The binder covered a mixed surface on a type II toxin-antitoxin system VapC family toxin from a Poribacteria bacterium: helices rich in arginine and lysine, a neighboring loop, an accessible strand and a hydrophobic patch. All structures and binding effects described here were computed rather than measured, and may be mistaken.

Target sequence: MKYFFDSSGIVKRYIPETGTVWVKSIIRKTLRTDLYVSQITGAEVIAAFAKRLRVGDITLFQLFLLIKFFFLKEKFGYNKAVRAFERHFRLKYTRLDVTPAVIRRAMDLAKVHPLRGYDAVQLASALNLKDVLQKLGNSLIFVSADEALCDAARAESLSVDNPNDY

Starting minibinder, 79 residues: MSEEDEDEEDDRAIDRERERLRDENEHDPAAIAYIADEEGISESSLRALLRAYFAGQPLTVTQVEIILLFKEFRERRQQ

In the starting model, acidic side chains on binder helix 1 paired with target Arg13, Lys24, Lys80 and Arg87. Helix 3 met the target loop at Arg32 and Thr33, and the following binder loop ran along target Arg95 to Asp97. Helix 4 lay over target Tyr36, Leu96, Leu129, Val132 and Leu136. Each variant was made from the working design, meaning the best design up to that point.

## Variant 1: positions 14 and 60

With methionine in place of Ile14 and aspartate in place of Thr60, the variant was expected to bind about as well as the starting design. On helix 1, methionine kept isoleucine's packing against target Leu91 and Lys92 and also reached His88. Loop residue 60 still only grazed target Asp97 and Thr99, while binder Pro58 gained contact with that aspartate. Neither mutation was kept.

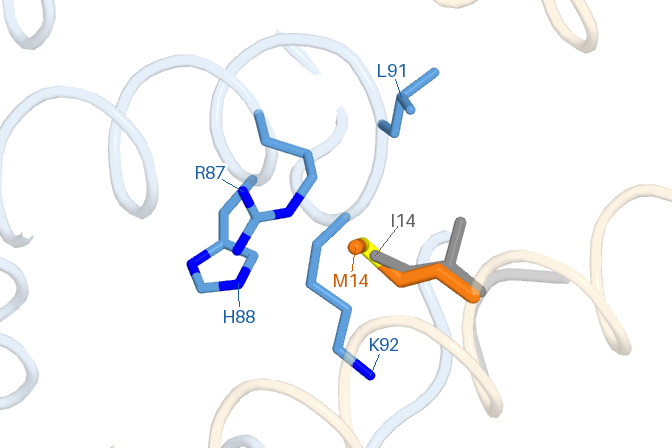
Methionine (orange) in place of Ile14 (gray), with target Arg87, His88, Leu91 and Lys92 in blue. The close-ups each come from a single predicted structure, whose polar contacts are dashed; the discussion ignores those that don't recur across predictions.

## Variant 2: position 54

In a word, the predicted effect of tryptophan in place of Phe54 was neutral. Either ring on helix 3 merely brushed target Arg32, so the extra aromatic surface apparently went unused. Elsewhere, binder Glu4 stopped packing against target Lys80. The working design stayed as it was.

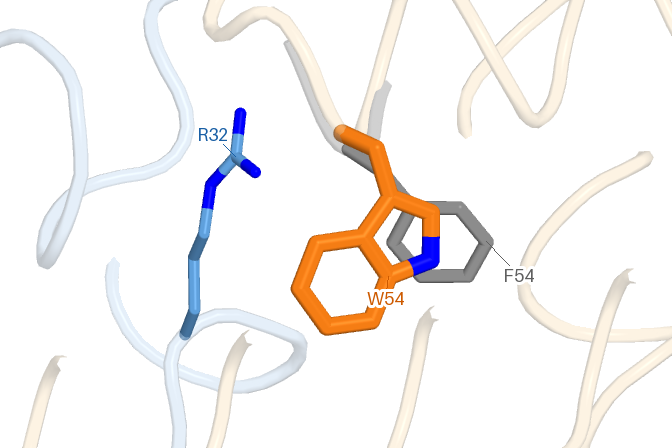
Tryptophan in place of Phe54, with target Arg32.

## Variant 3: positions 4 and 72

For asparagine in place of Glu4 and methionine in place of Glu72, the model indicated essentially unaltered binding. On helix 1, a hydrogen bond replaced the salt bridge to target Lys80, with packing preserved. On helix 4, methionine skimmed target Leu136, where glutamate had lacked a steady partner. Both mutations were set aside.

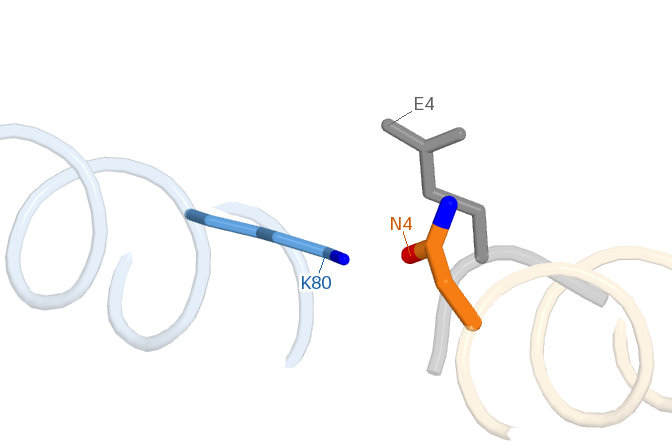
Asparagine in place of Glu4, with target Lys80.

## Variant 4: position 60

The binder bearing lysine in place of Thr60 was predicted to engage the target less tightly than the working design. Both residues made only glancing contact with target Asp97 and Thr99, so the contacts did not explain the loss. Despite the nearby carboxylate, lysine formed no salt bridge, and threonine stayed.

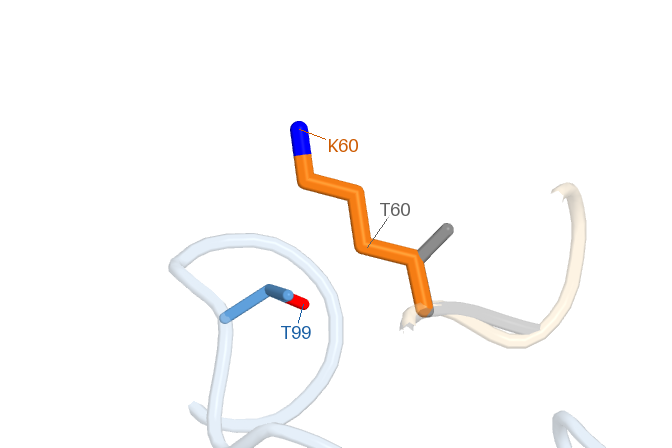
Lysine in place of Thr60, with target Thr99.

## Variant 5: position 64

Modeling suggested that the binder lost affinity with phenylalanine in place of Val64. Valine on helix 4 had rested against target Tyr36, and the ring reached Thr33 and Thr94 as well. Binder Pro58 and Thr60 gained packing with target Asp97 and Thr99, respectively, but binder Glu65 lost its packing with target Leu136. The bulkier residue may have disturbed the seating of the helix, and it was dropped.

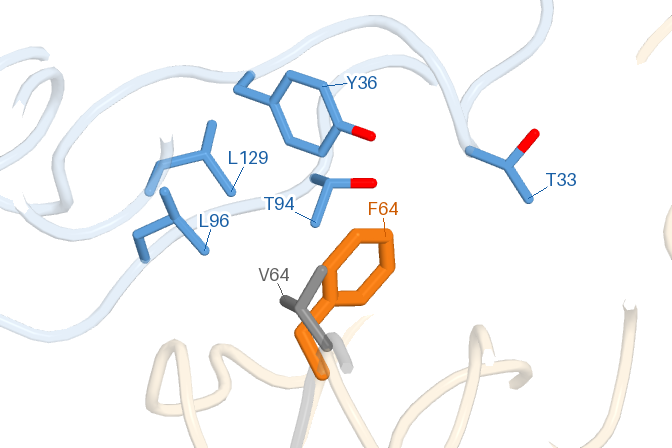
Phenylalanine in place of Val64, with target Thr33, Tyr36 and Thr94.

## Variant 6: positions 4 and 61

Predictions for arginine in place of Glu4 and asparagine in place of Val61 pointed to poorer binding. Arginine gave up the salt bridge to target Lys80 and found no stable partner. Valine on helix 4 had nestled among target Leu96, Asn128, Leu129 and Val132, whereas asparagine lost both leucines. A polar amide probably suited this greasy patch badly, though the two effects could not be separated. Neither mutation was retained.

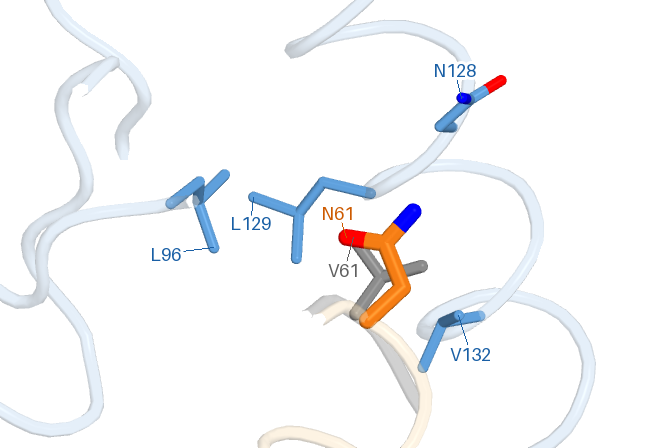
Asparagine in place of Val61, with target Leu96, Asn128, Leu129 and Val132.

## Variant 7: position 17

Given aspartate in place of Glu17, the variant was expected to roughly equal the working design. Glutamate on helix 1 had leaned on target Leu31, while the shorter acid only grazed Leu31 and Arg32. Target Lys80 gained a salt bridge with binder Glu3 and lost packing with binder Glu4. The mutation was not carried forward.

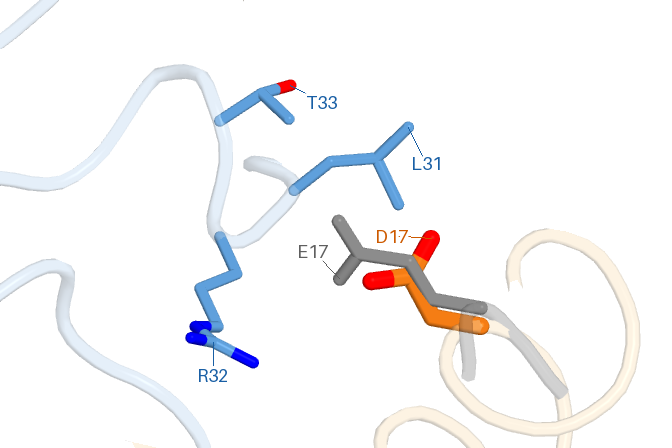
Aspartate in place of Glu17, with target Leu31, Arg32 and Thr33.

## Variant 8: position 72

The computed verdict on glutamine in place of Glu72 was neutral. The acid had made no lasting contact, and the amide came only lightly against target Leu136 and Asn138, suggesting that charge mattered little at this rim. Binder Glu4 again lost its packing with target Lys80. Glutamate remained.

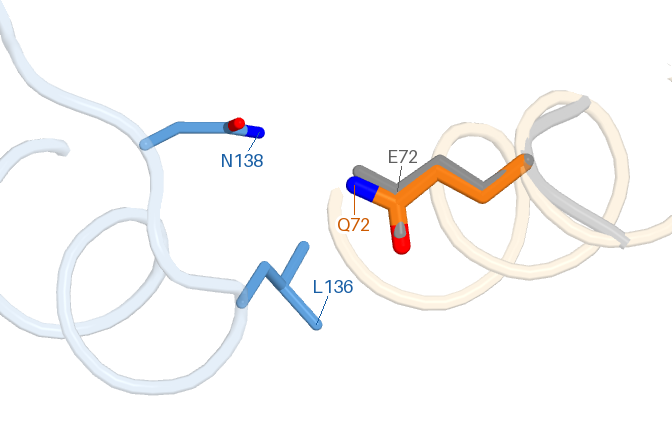
Glutamine in place of Glu72, with target Leu136 and Asn138.

## Variant 9: positions 54 and 59

For tryptophan in place of Phe54 together with valine in place of Leu59, the model reported improved binding. Tryptophan settled against target Thr33, where phenylalanine had only brushed Arg32. Valine preserved the loop's backbone hydrogen bonds to the backbone of target Arg95 and Asp97. Binder Tyr53 gained packing and a hydrogen bond with target Thr94, and binder Pro58 reached target Asp97, although binder Glu4 lost packing with target Lys80.

Since tryptophan alone had been neutral, valine appeared to make the difference, by itself or in concert with the larger ring. Its branched side chain favors an extended backbone, which may have suited pairing with the target strand. This variant, with both mutations, became the working design.

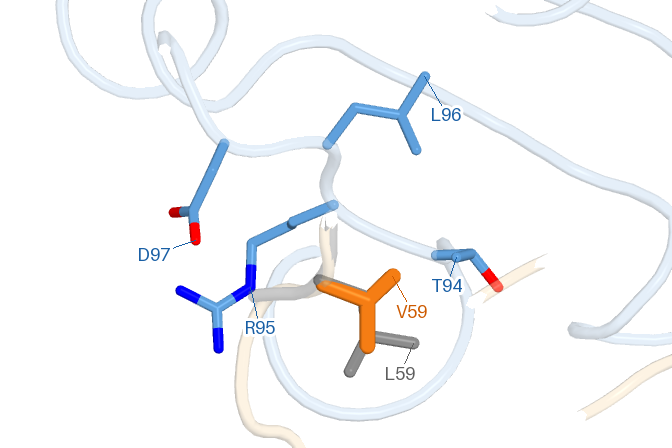
Valine in place of Leu59, with target Thr94, Arg95, Leu96 and Asp97.

## Variant 10: positions 7 and 53

With glutamate in place of Asp7 and phenylalanine in place of Tyr53, the binder was predicted to hold the target about as tightly as the new working design. The longer acid switched its salt bridge from target Arg13 to Lys80. Phenylalanine, lacking the hydroxyl, lost hydrogen bonds to target Thr94 and the Arg32 backbone. It kept its own backbone bond to target Arg32 and its packing against Arg32, Thr33 and Thr94, which perhaps mattered more. Neither mutation was adopted.

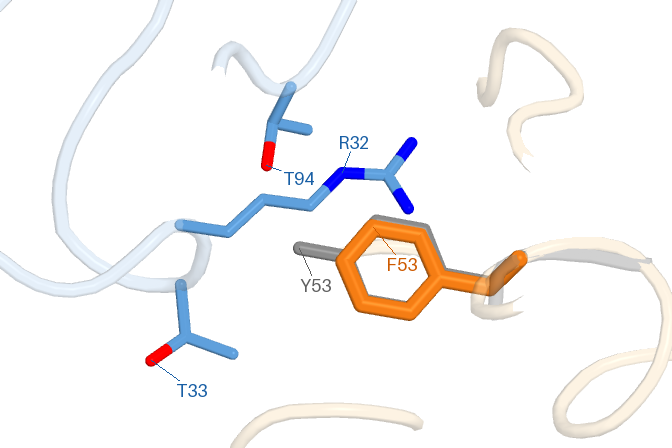
Phenylalanine in place of Tyr53, with target Arg32, Thr33 and Thr94.

## Variant 11: position 26

Modeling suggested that the binder retained its affinity with glutamine in place of Glu26. This helix 1 position had no steady contact with the target in either form, so removing the charge presumably cost nothing. The working design was unchanged.

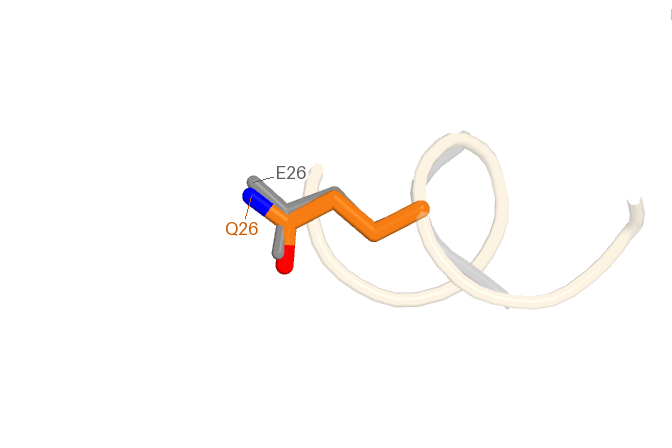
Glutamine in place of Glu26, with no target residue near enough to draw.

## Variant 12: positions 56 and 68

Evaluating arginine in place of Gly56 and tyrosine in place of Leu68 gave weaker predicted binding. Arginine kept the loop's backbone bond to target Arg95, packed against Arg32 and Leu91, and added hydrogen bonds to Thr94 and the backbone of Leu91 through Tyr93. However, it also brought positive charge close to target Arg32. On helix 4, tyrosine stayed against target Leu136 but exchanged Lys2 for packing and a hydrogen bond with Asn138.

Binder Ile14 gained contact with target Arg32, while binder Glu6 lost its bridge to target Lys24 and binder Glu17 let go of target Leu31 and Arg32. Repulsion and rearrangement may have outweighed the new bonds, but neither mutation was tested alone. Both were discarded.

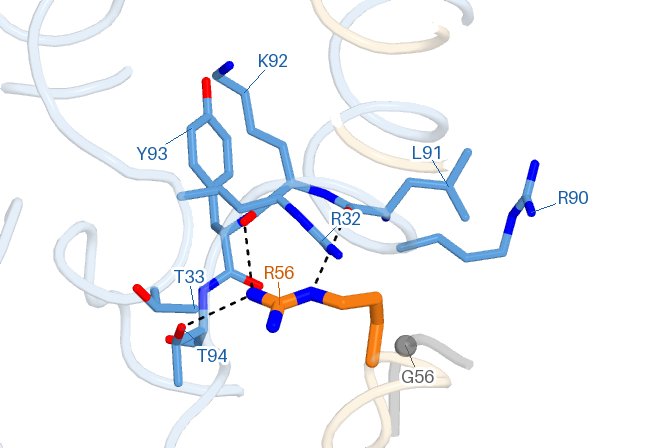
Arginine in place of Gly56, with target Arg32, Leu91, Lys92, Tyr93 and Thr94.

## Variant 13: position 21

Given alanine in place of Leu21, the variant was expected to surpass the working design in binding. Neither residue on helix 1 made steady contact with the target, so no direct interaction explained the gain. Elsewhere, binder Asp10 and Trp54 gained packing against target Arg28 and Arg32, respectively, and binder Glu6 lost its bridge to target Lys24. The smaller side chain may have let the helices settle differently. Alanine joined the working design.

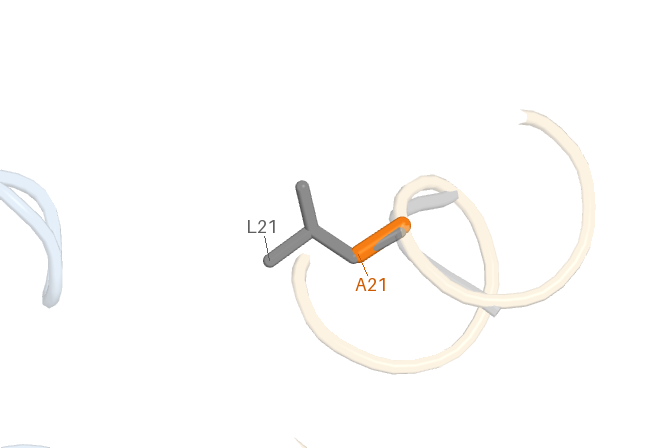
Alanine in place of Leu21, with no target residue close enough to show.

## Variant 14: position 64

Phenylalanine in place of Val64, now in the updated design, was in a word worse for predicted binding. The ring again added target Thr33 and Thr94 to valine's contact with Tyr36. Binder Glu6 and Asp10 lost packing with target Arg28, and binder Tyr53 lost its bond to the target Arg32 backbone. The same outcome in two backgrounds suggested too little room for a ring, and valine stayed.

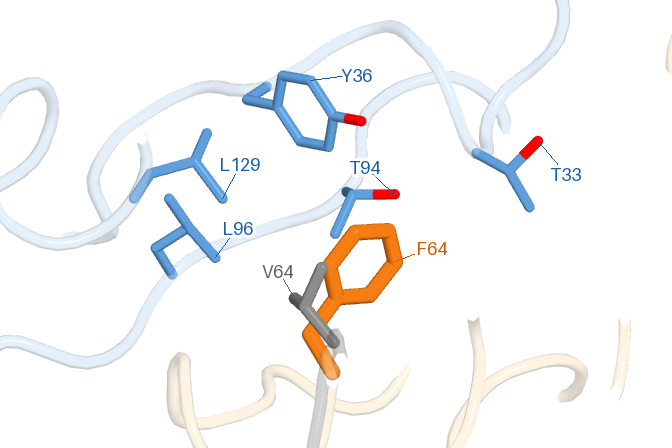
Phenylalanine in place of Val64, with target Thr33, Tyr36, Thr94, Leu96 and Leu129.

## Variant 15: positions 17 and 54

For threonine in place of Glu17 and glutamine in place of Trp54, the model indicated impaired binding. Threonine lost glutamate's packing with target Leu31 and its hydrogen bond to the Arg32 backbone. Glutamine only skimmed target Arg32, where tryptophan had covered Arg32 and Thr33. Binder Asp7 also lost its bridge to target Arg13, binder Asp10 its packing with target Arg28, and binder Tyr53 its bond to the target Arg32 backbone. Either mutation could have loosened the fit around the target loop, and neither was kept.

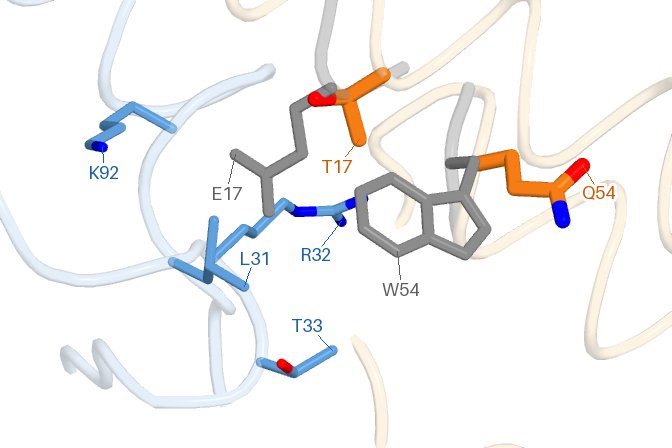
Threonine in place of Glu17 and glutamine in place of Trp54, with target Leu31, Arg32, Thr33 and Lys92.

## Variant 16: positions 27 and 72

The binder carrying alanine in place of His27 and glutamine in place of Glu72 was predicted to bind about as tightly as the working design. Position 27 on helix 1 had no stable target partner before or after. Glu72 had by now acquired a hydrogen bond to target Asn138, which gave way to faint contact with Leu136 and Asn138. Both mutations were left behind.

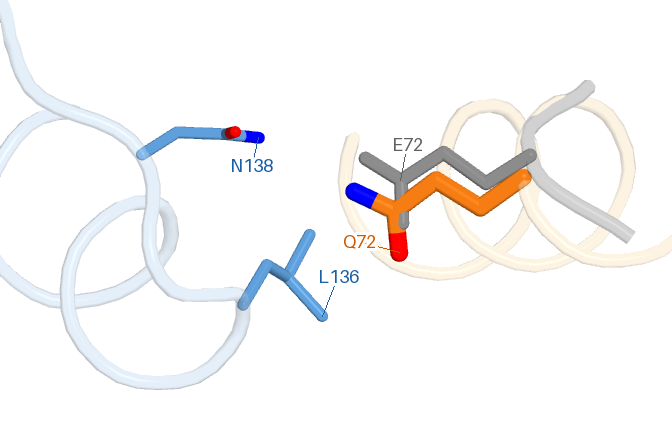
Glutamine in place of Glu72, with target Leu136 and Asn138.

## Variant 17: position 72

With glutamine in place of Glu72 as the sole mutation, modeling suggested that affinity was preserved. The hydrogen bond to target Asn138 was again reduced to slight contact with Leu136 and Asn138, implying that this peripheral bond contributed little. The working design kept glutamate.

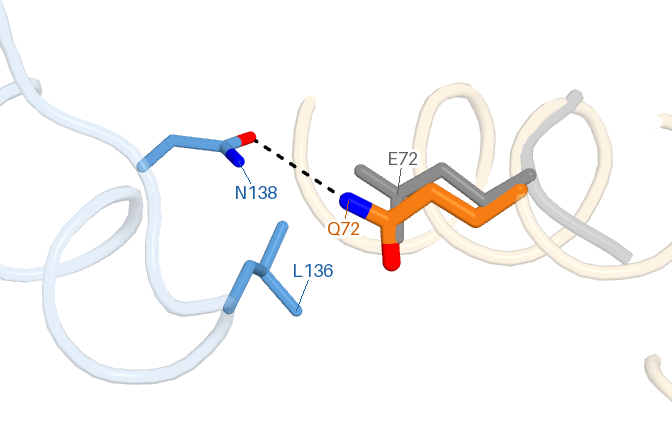
Glutamine in place of Glu72, beside target Leu136 and Asn138.

## Variant 18: positions 11 and 38

Predictions for asparagine in place of Asp11 and arginine in place of Glu38 suggested largely unchanged binding. Asparagine on helix 1 still lay against target Arg87, with a hydrogen bond apparently standing in for the salt bridge. Position 38 on helix 2 made no steady target contact either way. Binder Glu6 and Asp10 lost packing with target Arg28. Neither mutation was carried forward.

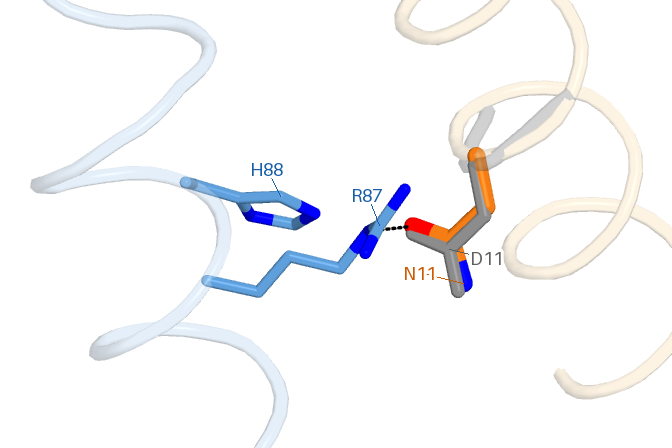
Asparagine in place of Asp11, with target Arg87 and His88.

## The resulting design

The best design overall was variant 13, with alanine in place of Leu21, tryptophan in place of Phe54 and valine in place of Leu59. It was predicted to bind far better than the starting design, and its interface was modeled with confidence.

Final sequence: MSEEDEDEEDDRAIDRERERARDENEHDPAAIAYIADEEGISESSLRALLRAYWAGQPVTVTQVEIILLFKEFRERRQQ

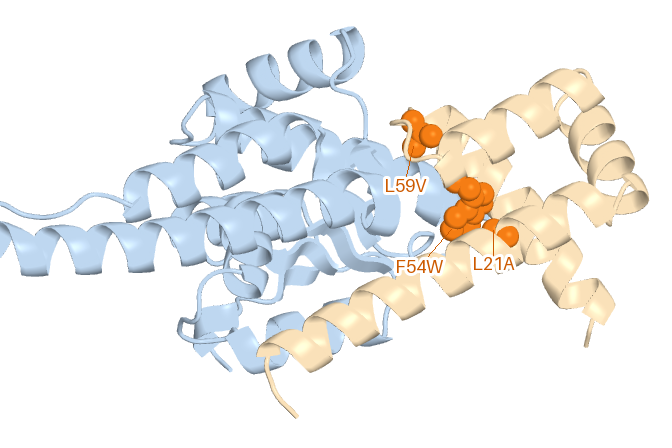
The whole final complex, with the target in pale blue, the binder in pale orange and side chains that differ from the start as orange spheres.

## What the target asked of a binder

At the center, the predictions favored a binder loop paired through its backbone with target Arg95 and Asp97, carrying Gly56, Pro58 and valine at 59. Beside it, they favored aromatic rings at binder positions 53 and 54 against target Arg32 and Thr33. Tyrosine or phenylalanine served at 53, while tryptophan at 54 accompanied a gain only alongside Val59.

On helix 4, the preferred design placed compact hydrophobic residues at 61 and 64, with leucines at 68 and 69 against target Leu136. On helix 1, it offered acids to target Arg13, Arg28 and Arg87, a hydrophobic side chain at 14, an acid at 17 and a small residue at 21. Individual salt bridges appeared negotiable, and binder positions 26, 27, 38 and 72 tolerated the mutations tried.

The predictions argued against phenylalanine at binder position 64 and lysine at 60. With less certainty, because the mutations came in pairs, they disfavored arginine at 4 with asparagine at 61, arginine at 56 with tyrosine at 68, and threonine at 17 with glutamine at 54. Overall, they favored a snug fit along the target's loop, strand and hydrophobic patch over bulk that added local contacts while disturbing others.